The target is a winged helix family transcriptional regulator from Clostridia.

Target sequence: MRLYVYKLVTTFLYNGVKEVNIVAENKVELGGVLVDFSARRVFVGGEEIRLMPQEFNLLMVLIKYHDCALSREKLLQLAWGYTYAGDTRTVDVHIQKLRQKLGLEKTIQTVFKLGYRLNADI

Starting minibinder sequence: SLEELRKKKKMLKILIKLLKKMVKEKEEEGNENGEIVARFSLSQAKKALKRTKKEIKEEEAKQ

Backbone model:
Amino acid sequence: MRLYVYKLVTTFLYNGVKEVNIVAENKVELGGVLVDFSARRVFVGGEEIRLMPQEFNLLMVLIKYHDCALSREKLLQLAWGYTYAGDTRTVDVHIQKLRQKLGLEKTIQTVFKLGYRLNADI
Amino acid sequence: SLEELRKKKKMLKILIKLLKKMVKEKEEEGNENGEIVARFSLSQAKKALKRTKKEIKEEEAKQ
Repeated sequence: MRLYVYKLVTTFLYNGVKEVNIVAENKVELGGVLVDFSARRVFVGGEEIRLMPQEFNLLMVLIKYHDCALSREKLLQLAWGYTYAGDTRTVDVHIQKLRQKLGLEKTIQTVFKLGYRLNADI
Repeated sequence: SLEELRKKKKMLKILIKLLKKMVKEKEEEGNENGEIVARFSLSQAKKALKRTKKEIKEEEAKQ
């Protein structure tokens, strides 16, 4: 069990019944990164890391489909939009930026000849 | 201890029920971000329960 789930459990036990508190935060923690979905901000060690809009969108898609390998084509469709006609190599560039900016080289895995997967356990 | 693991198991089952309700609520509200967070949390809680059940069986086997 990881830190954010542990915090949810602790908050639930300590405060009783307030389910709304958990959702109102709209935050996920993975691989040492805190992601704030409401503010569209990310933090590493308490320090905010600036992401471009499409970098954040790609991160959200990876979190939504955590532990699933997604093709570059599917990632492009989900993060850039259904009708986006851009080069799938754009996905590779953004993955590299996410890995570098957030220290997620182990968490965001390349699945050879298939695409990328966010391993939520690393 | 085995007692602590069993308490953790009970707590995780309660948390999973709560998270399932939250997923449904966020889905019905059309709250996409809230749904993503709740589904991620639910997935992690289910994994934690599976690990805890394994640990309980291992401790029981030592008896």

Nothing here is measured in a laboratory: the structures are predicted, and each effect is judged by how the prediction model scores the interface.

Step 1 makes two swaps in the binder, Leu15 to Thr in helix 1 and Ser43 to Gly in helix 2. Leu15 rests against target Val9, while Ser43 only grazes target His66. The variant scores far below the starting design, which remains the incumbent. The model cannot place it reliably, perhaps because threonine offers less nonpolar surface and glycine loosens the helix.

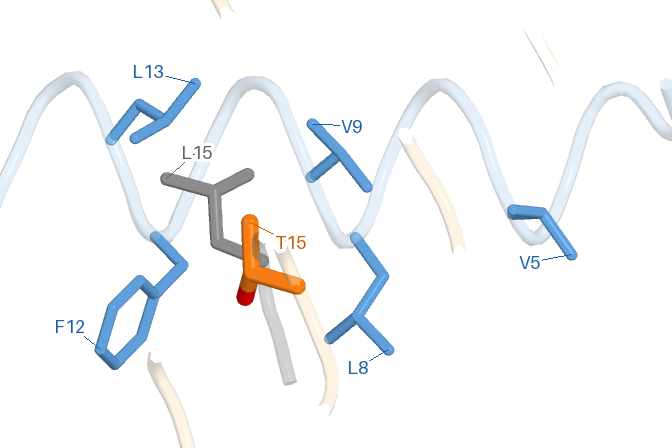
Binder Leu15 to Thr, with the old side chain in gray, the new one in orange, and target residues including Val9, Phe12 and Leu13 in blue. Each close-up shows one of several predicted models, with close polar atoms joined by dashes; the text counts only contacts that most of the models share.

Step 2 changes Lys47 to Pro in helix 2, where the lysine forms salt bridges with target Asp67 and Asp121. This design scores far below the incumbent. No dependable pose emerges. Proline cannot pair with the acids and lacks the amide hydrogen a helix needs, so it probably costs both contacts and backbone shape.

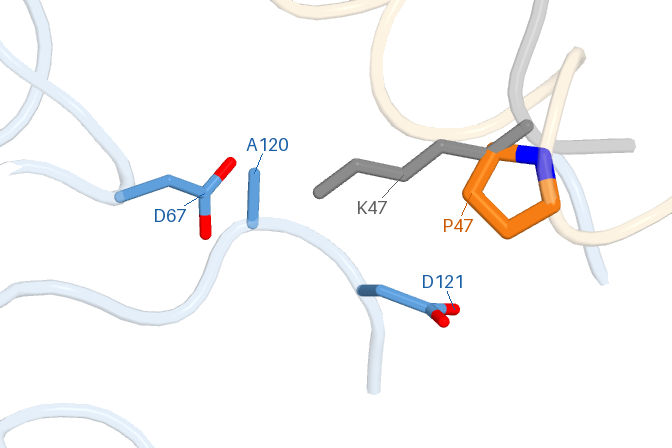
Binder Lys47 to Pro, shown with target Asp67, Ala120 and Asp121.

In step 3 the swap is Leu18 to Arg, at a helix 1 position that lies against target Phe12. The result scores above the incumbent and replaces it. The binder shifts, bringing Arg18 against target Val20. Binder Leu19 and Val37 now reach target Val23, and binder Met22 reaches target Ala24, while binder Ile14 and Leu15 leave target Phe12 and Val9. Arginine gains no salt bridge, so the benefit likely comes from the new seating, in which its long aliphatic stem can cover a valine.

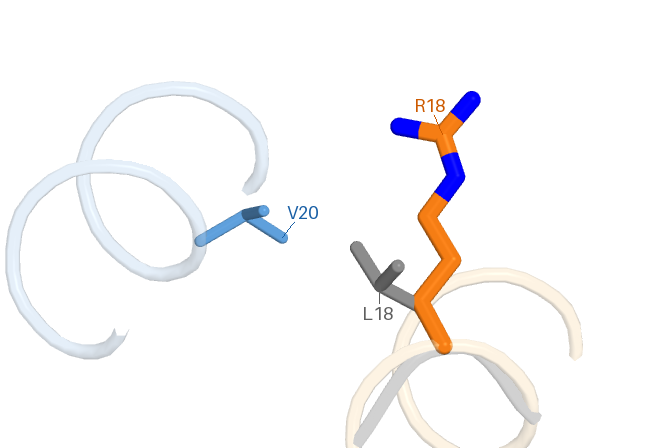
Binder Leu18 to Arg beside target Val20, with the old binder laid onto the new pose.

Step 4 combines Lys26 to Ala in helix 1 with Gly34 to Gln in helix 2. The lysine hydrogen-bonds to target Asn26, which the glycine just brushes. The pair scores above the incumbent, and both swaps are kept. Ala26 has no lasting contact, but Gln34 hydrogen-bonds to the backbone of target Val23, lies against target Asn26 and bonds to it through its own backbone. These contacts and the removal of a helical glycine are plausible reasons, although neither swap is tested alone.

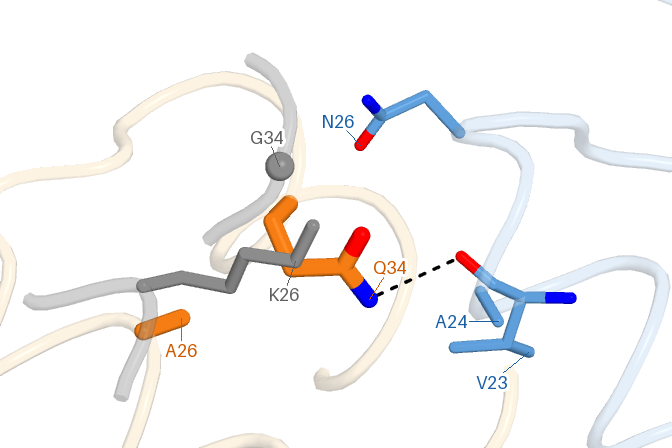
Binder Gly34 to Gln and Lys26 to Ala, with target Val23, Ala24 and Asn26.

Step 5 tries Arg18 to Asn and Phe40 to Tyr. Arg18 covers target Val20, and Phe40, on helix 2, sits among target Val28, Leu30, Ile63, His66 and Ala120. The score falls far below the incumbent's. Asn18 hardly reaches Val20, and Tyr40 keeps the ring's other neighbors but loses Leu30. Asparagine may be too short, or the added hydroxyl may fit poorly in a largely nonpolar pocket.

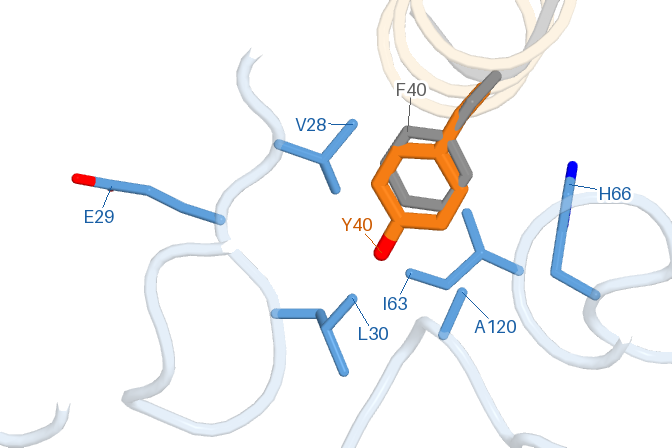
Binder Phe40 to Tyr among target Val28, Glu29, Leu30, Ile63, His66 and Ala120.

Step 6 pairs Leu15 to Phe with Glu32 to Asp. Leu15 now lies against target Glu19, and Glu32, on helix 2, forms a salt bridge with target Lys64. The variant scores below the incumbent and is dropped. Phe15 touches target Glu19 and Val20, but Asp32 holds no steady contact. Binder Lys7 also leaves target Phe12, and binder Ser41 loses its hydrogen bond to Glu19. Aspartate, one methylene shorter, probably cannot reach Lys64, and the larger ring may unsettle its surroundings.

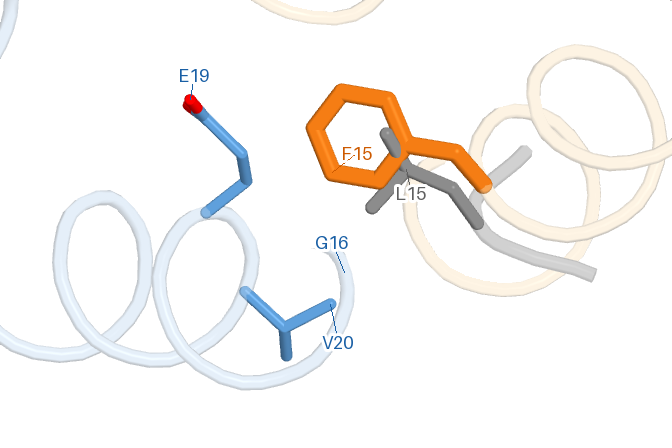
Binder Leu15 to Phe, with target Gly16, Glu19 and Val20.

Both swaps of step 7 are in helix 1: Lys8 to Arg and Arg18 to Gln. The old residues touch target Phe12 and Val20, respectively. Together the swaps score far below the incumbent. Neither new side chain stays in contact, and the binder moves. Its Leu15 picks up Val20, but its Met22 leaves target Ala24 and its Gln34 loses the backbone bond to target Asn26. This fits a role for Arg18 in holding the pose, though Arg8 may share the blame.

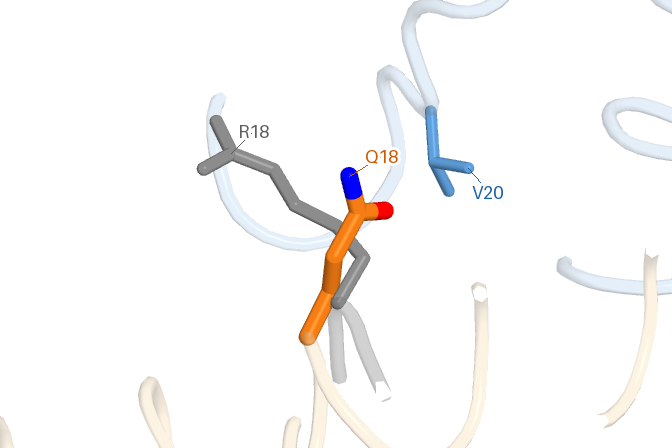
Binder Arg18 to Gln, shown with target Val20.

Step 8 introduces Leu19 to Arg in helix 1 and Ser41 to Ala in helix 2. The leucine leans on target Val23, and the serine hydrogen-bonds to target Glu19. This combination scores far below the incumbent. In a shifted pose, Arg19 only skims target Thr10, Ala41 has no regular partner, and binder Arg18 leaves target Val20. Binder Lys8 and Arg51 pair with Glu19 instead, which apparently does not make up for the lost nonpolar packing and hydroxyl bond.

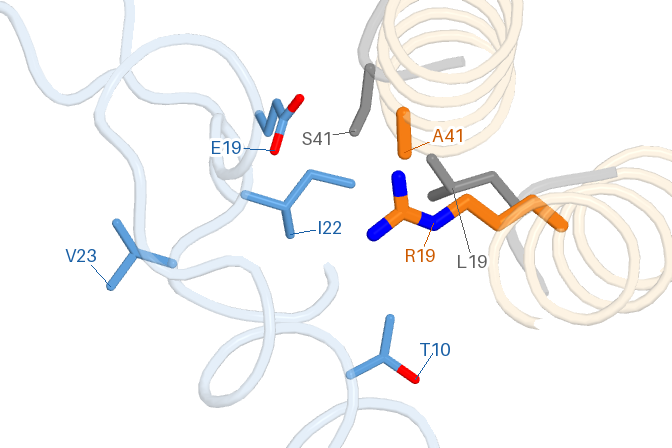
Binder Ser41 to Ala and Leu19 to Arg, with target Thr10, Glu19, Ile22 and Val23.

Step 9 alters helix 2 with Val37 to Ile and Gln44 to Ala. Val37 is surrounded by target Val23, Asn26, Lys27, Val28 and Phe37, while Gln44 touches target Ala120 and hydrogen-bonds to its backbone. The design scores far below the incumbent. Its placement is too uncertain to read contacts from. An extra methyl group may overfill a snug site, and alanine cannot supply the side-chain hydrogen bond.

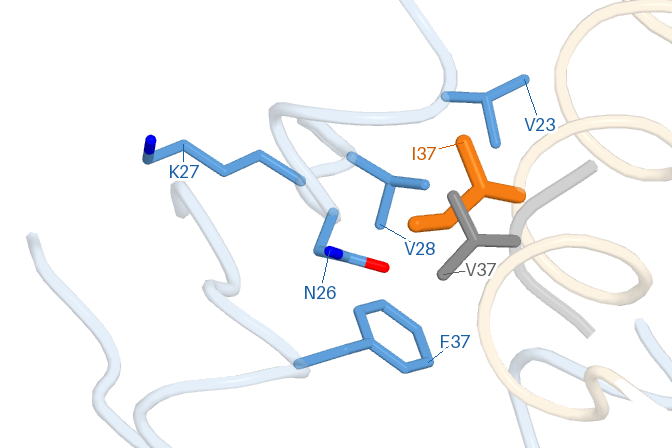
Binder Val37 to Ile among target Val23, Asn26, Lys27, Val28 and Phe37.

Step 10 makes the swaps Gln44 to Lys and Lys47 to His. Gln44 bonds to the backbone of target Ala120, and Lys47 pairs with target Asp67 and Asp121. Scoring above the incumbent, this variant takes its place. Lys44 forms a salt bridge with target Glu19 and a hydrogen bond to the backbone of target Glu29. His47 hydrogen-bonds to Asp67 and lies against Ala120 and Asp121. Binder Phe40 gains target Leu118 and binder Ser43 bonds to target His66, although binder Gln34 packs less against target Asn26. The two swaps seem to engage another target acid while keeping contact with the original ones.

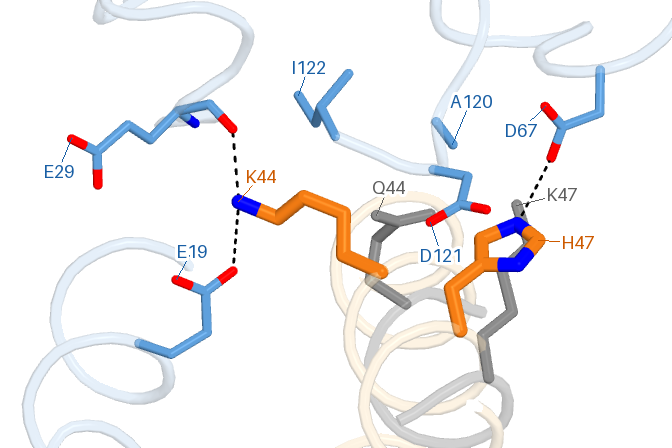
Binder Lys47 to His and Gln44 to Lys, with target Glu19, Glu29, Asp67, Ala120 and Asp121.

Step 11 joins Ile36 to Arg with Phe40 to Tyr. Ile36, on helix 2, contacts target Phe37, Ile63 and Lys64, and Phe40 fills the neighboring pocket. The outcome is a score far below the incumbent's. The model settles on no clear pose. Arginine would put positive charge on a nonpolar patch beside Lys64, which may compound any strain from the tyrosine hydroxyl.

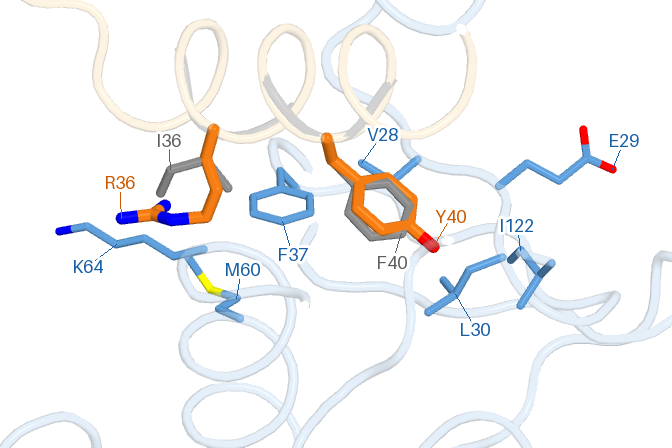
Binder Phe40 to Tyr and Ile36 to Arg, laid onto the earlier design's pose, with target Val28, Leu30, Phe37, Met60 and Lys64.

Step 12 is a single swap, Lys44 to Tyr, replacing the residue that links target Glu19 and the backbone of target Glu29. It scores far below the incumbent. No trustworthy arrangement is predicted. The lost salt bridge likely matters, but neutral glutamine is tolerated here in earlier designs, so the bulk and rigidity of the ring probably count too.

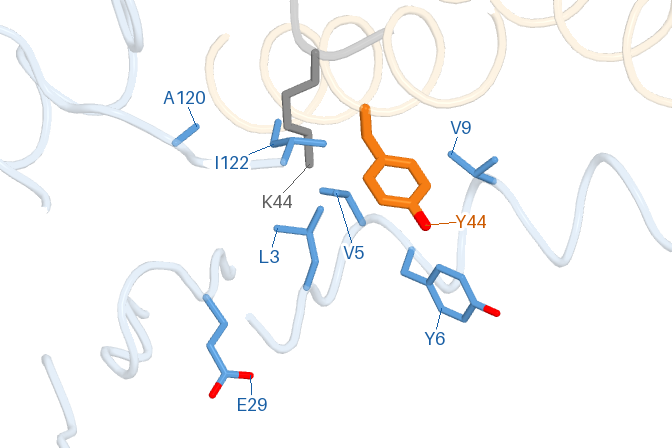
Binder Lys44 to Tyr, with target residues including Val5, Tyr6, Glu29 and Ala120.

In step 13 the swaps are Ser43 to Asp and Lys44 to Ala. Ser43 hydrogen-bonds to target His66, and Lys44 engages target Glu19 and Glu29. The pair scores far below the incumbent. The binder has no well-defined position afterward. Removing a positive charge and adding a negative one plausibly suits this acidic part of the target poorly, though the two effects cannot be separated.

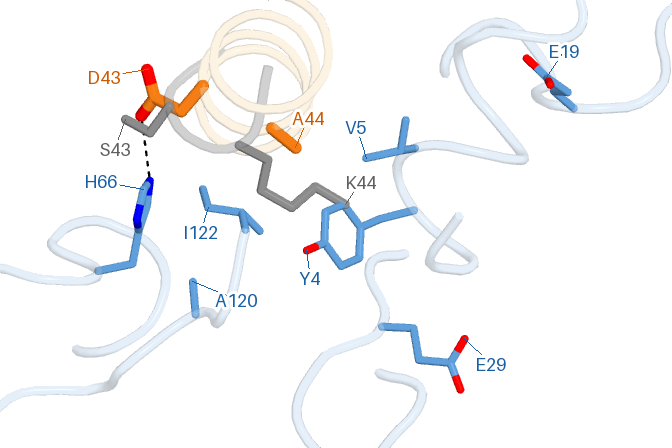
Binder Lys44 to Ala and Ser43 to Asp, with target Glu19, Glu29, His66 and Ala120.

Step 14 changes Met11 to Gln in helix 1 and Glu35 to Thr in helix 2. Neither old residue touches the target consistently. The variant scores above the incumbent, and both swaps carry forward. The new residues make no steady contact either, but binder Lys44 gains a salt bridge with target Glu29. Losing a negative charge might help near an acidic surface, but contacts at the swapped positions do not explain the gain.

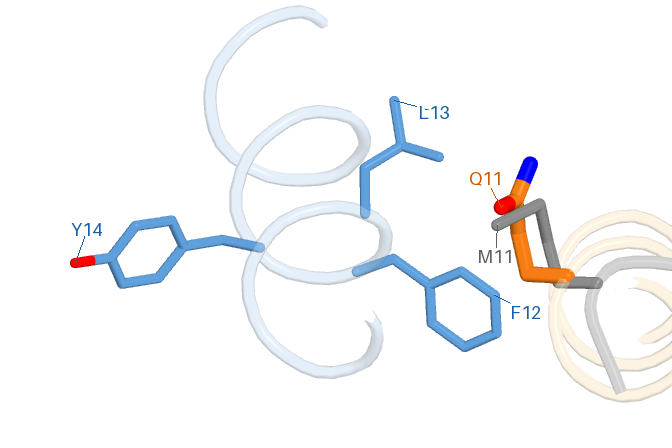
Binder Met11 to Gln, shown with target Phe12, Leu13 and Tyr14.

Step 15 tests Arg18 to Gly with Ala38 to Arg. Arg18 rests on target Val20, and Ala38, on helix 2, lightly meets target Val23. This design scores far below the incumbent. Arg38 finds a salt bridge with target Glu25, but Gly18 loses contact and the pose changes, pulling binder Leu15 off target Gly16 and binder Met22 off Val20 and Val23. Glycine may weaken helix 1 and its packing, or the large arginine may push the binder aside.

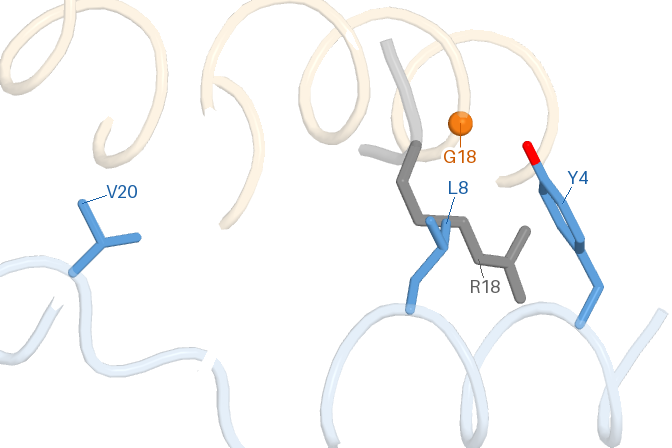
Binder Arg18 to Gly, with target Tyr4, Leu8 and Val20.

Step 16 swaps two neighbors, Phe40 to Ile and Ser41 to Lys. Phe40 occupies its nonpolar pocket, and Ser41 hydrogen-bonds to target Glu19. The score lands far below that of the incumbent. Ile40 retains target Val28, Leu30, His66 and Ala120 but misses Ile63 and Leu118, while Lys41 merely brushes target Ile22, Glu25 and Lys27. The binder shifts, and its Arg18 and Met22 leave target Val20. Isoleucine probably underfills the pocket, and lysine may be too long for the serine's place.

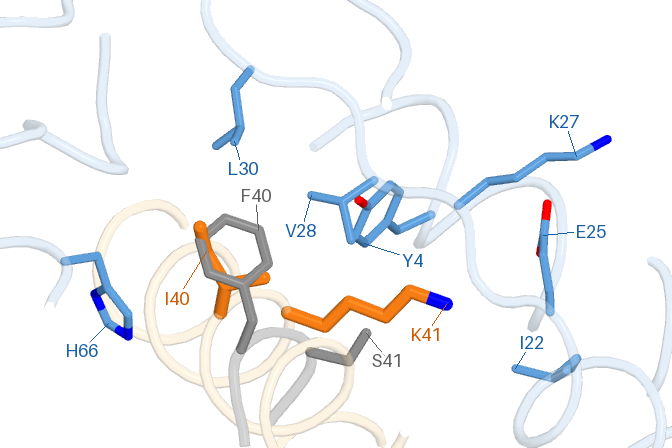
Binder Phe40 to Ile and Ser41 to Lys, with target Ile22, Glu25, Lys27, Val28, Leu30 and His66.

Step 17 combines Ile36 to Phe with Phe40 to Glu. Ile36 lies on target Phe37, Ile63 and Lys64, and Phe40 shares Ile63 from within its pocket. The variant scores far below the incumbent. The model finds no convincing way to seat it. Burying a carboxylate among nonpolar side chains should be costly, and a ring at position 36 may crowd the adjacent patch.

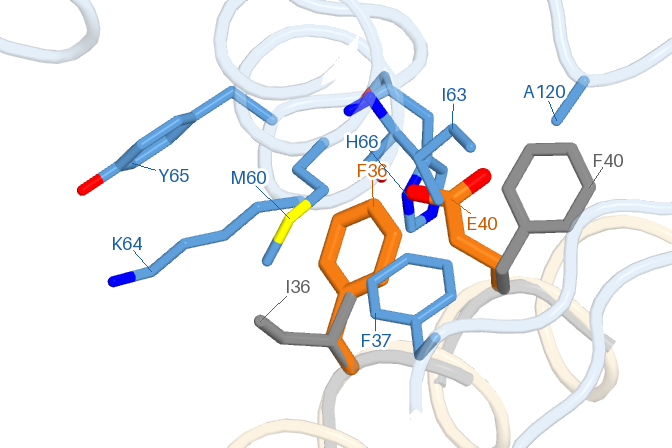
Binder Phe40 to Glu and Ile36 to Phe, laid onto the earlier design's pose, with target Phe37, Ile63, Lys64, His66 and Ala120.

The best design overall is the incumbent from step 14, which scores far above the start and has a confidently predicted interface. It carries Met11 to Gln, Leu18 to Arg, Lys26 to Ala, Gly34 to Gln, Glu35 to Thr, Gln44 to Lys and Lys47 to His.

Final sequence: SLEELRKKKKQLKILIKRLKKMVKEAEEEGNENQTIVARFSLSKAKHALKRTKKEIKEEEAKQ

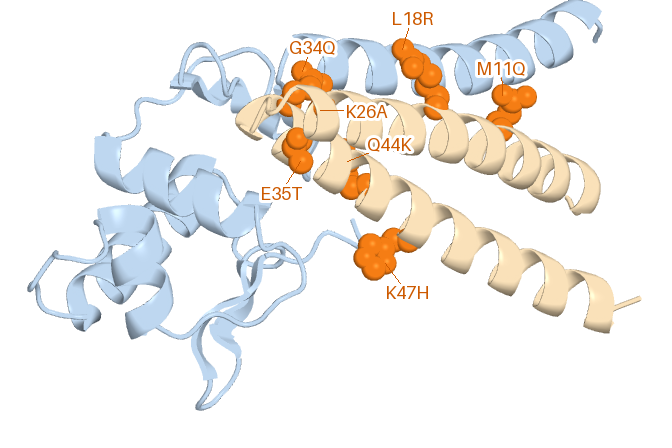
The whole final complex, with the target in pale blue, the binder in pale orange and the side chains that differ from the start as orange spheres.

Against this target, the predictions favor a closely fitted nonpolar core on binder helix 2. Phe40 fills the pocket formed by target Val28, Leu30, Ile63, His66, Leu118 and Ala120, with binder Ile36 and Val37 covering target Phe37 nearby. Every variant that changes size or polarity in this core scores far lower, although each carries two swaps.

Around the core, the favored side chains are polar and matched in reach. Binder Glu32 pairs with target Lys64, and binder Gln34 bonds to target Val23 and Asn26. The small hydroxyls of binder Ser41 and Ser43 meet target Glu19 and His66. The target's acids are further served by binder Lys44 (Glu19 and Glu29), His47 (Asp67) and Arg51 (Asp121). On helix 1, the predictions favor the aliphatic surfaces of Leu15, Arg18 and Met22 along the target helix from Gly16 to Ala24.

Single swaps argue most directly against proline at binder position 47 and tyrosine at 44. Paired swaps also suggest avoiding charge in the core, shorter replacements for Arg18 or Glu32, and an acid at 43. New salt bridges do not rescue the designs in which helix 1 loses its packing on target Val20.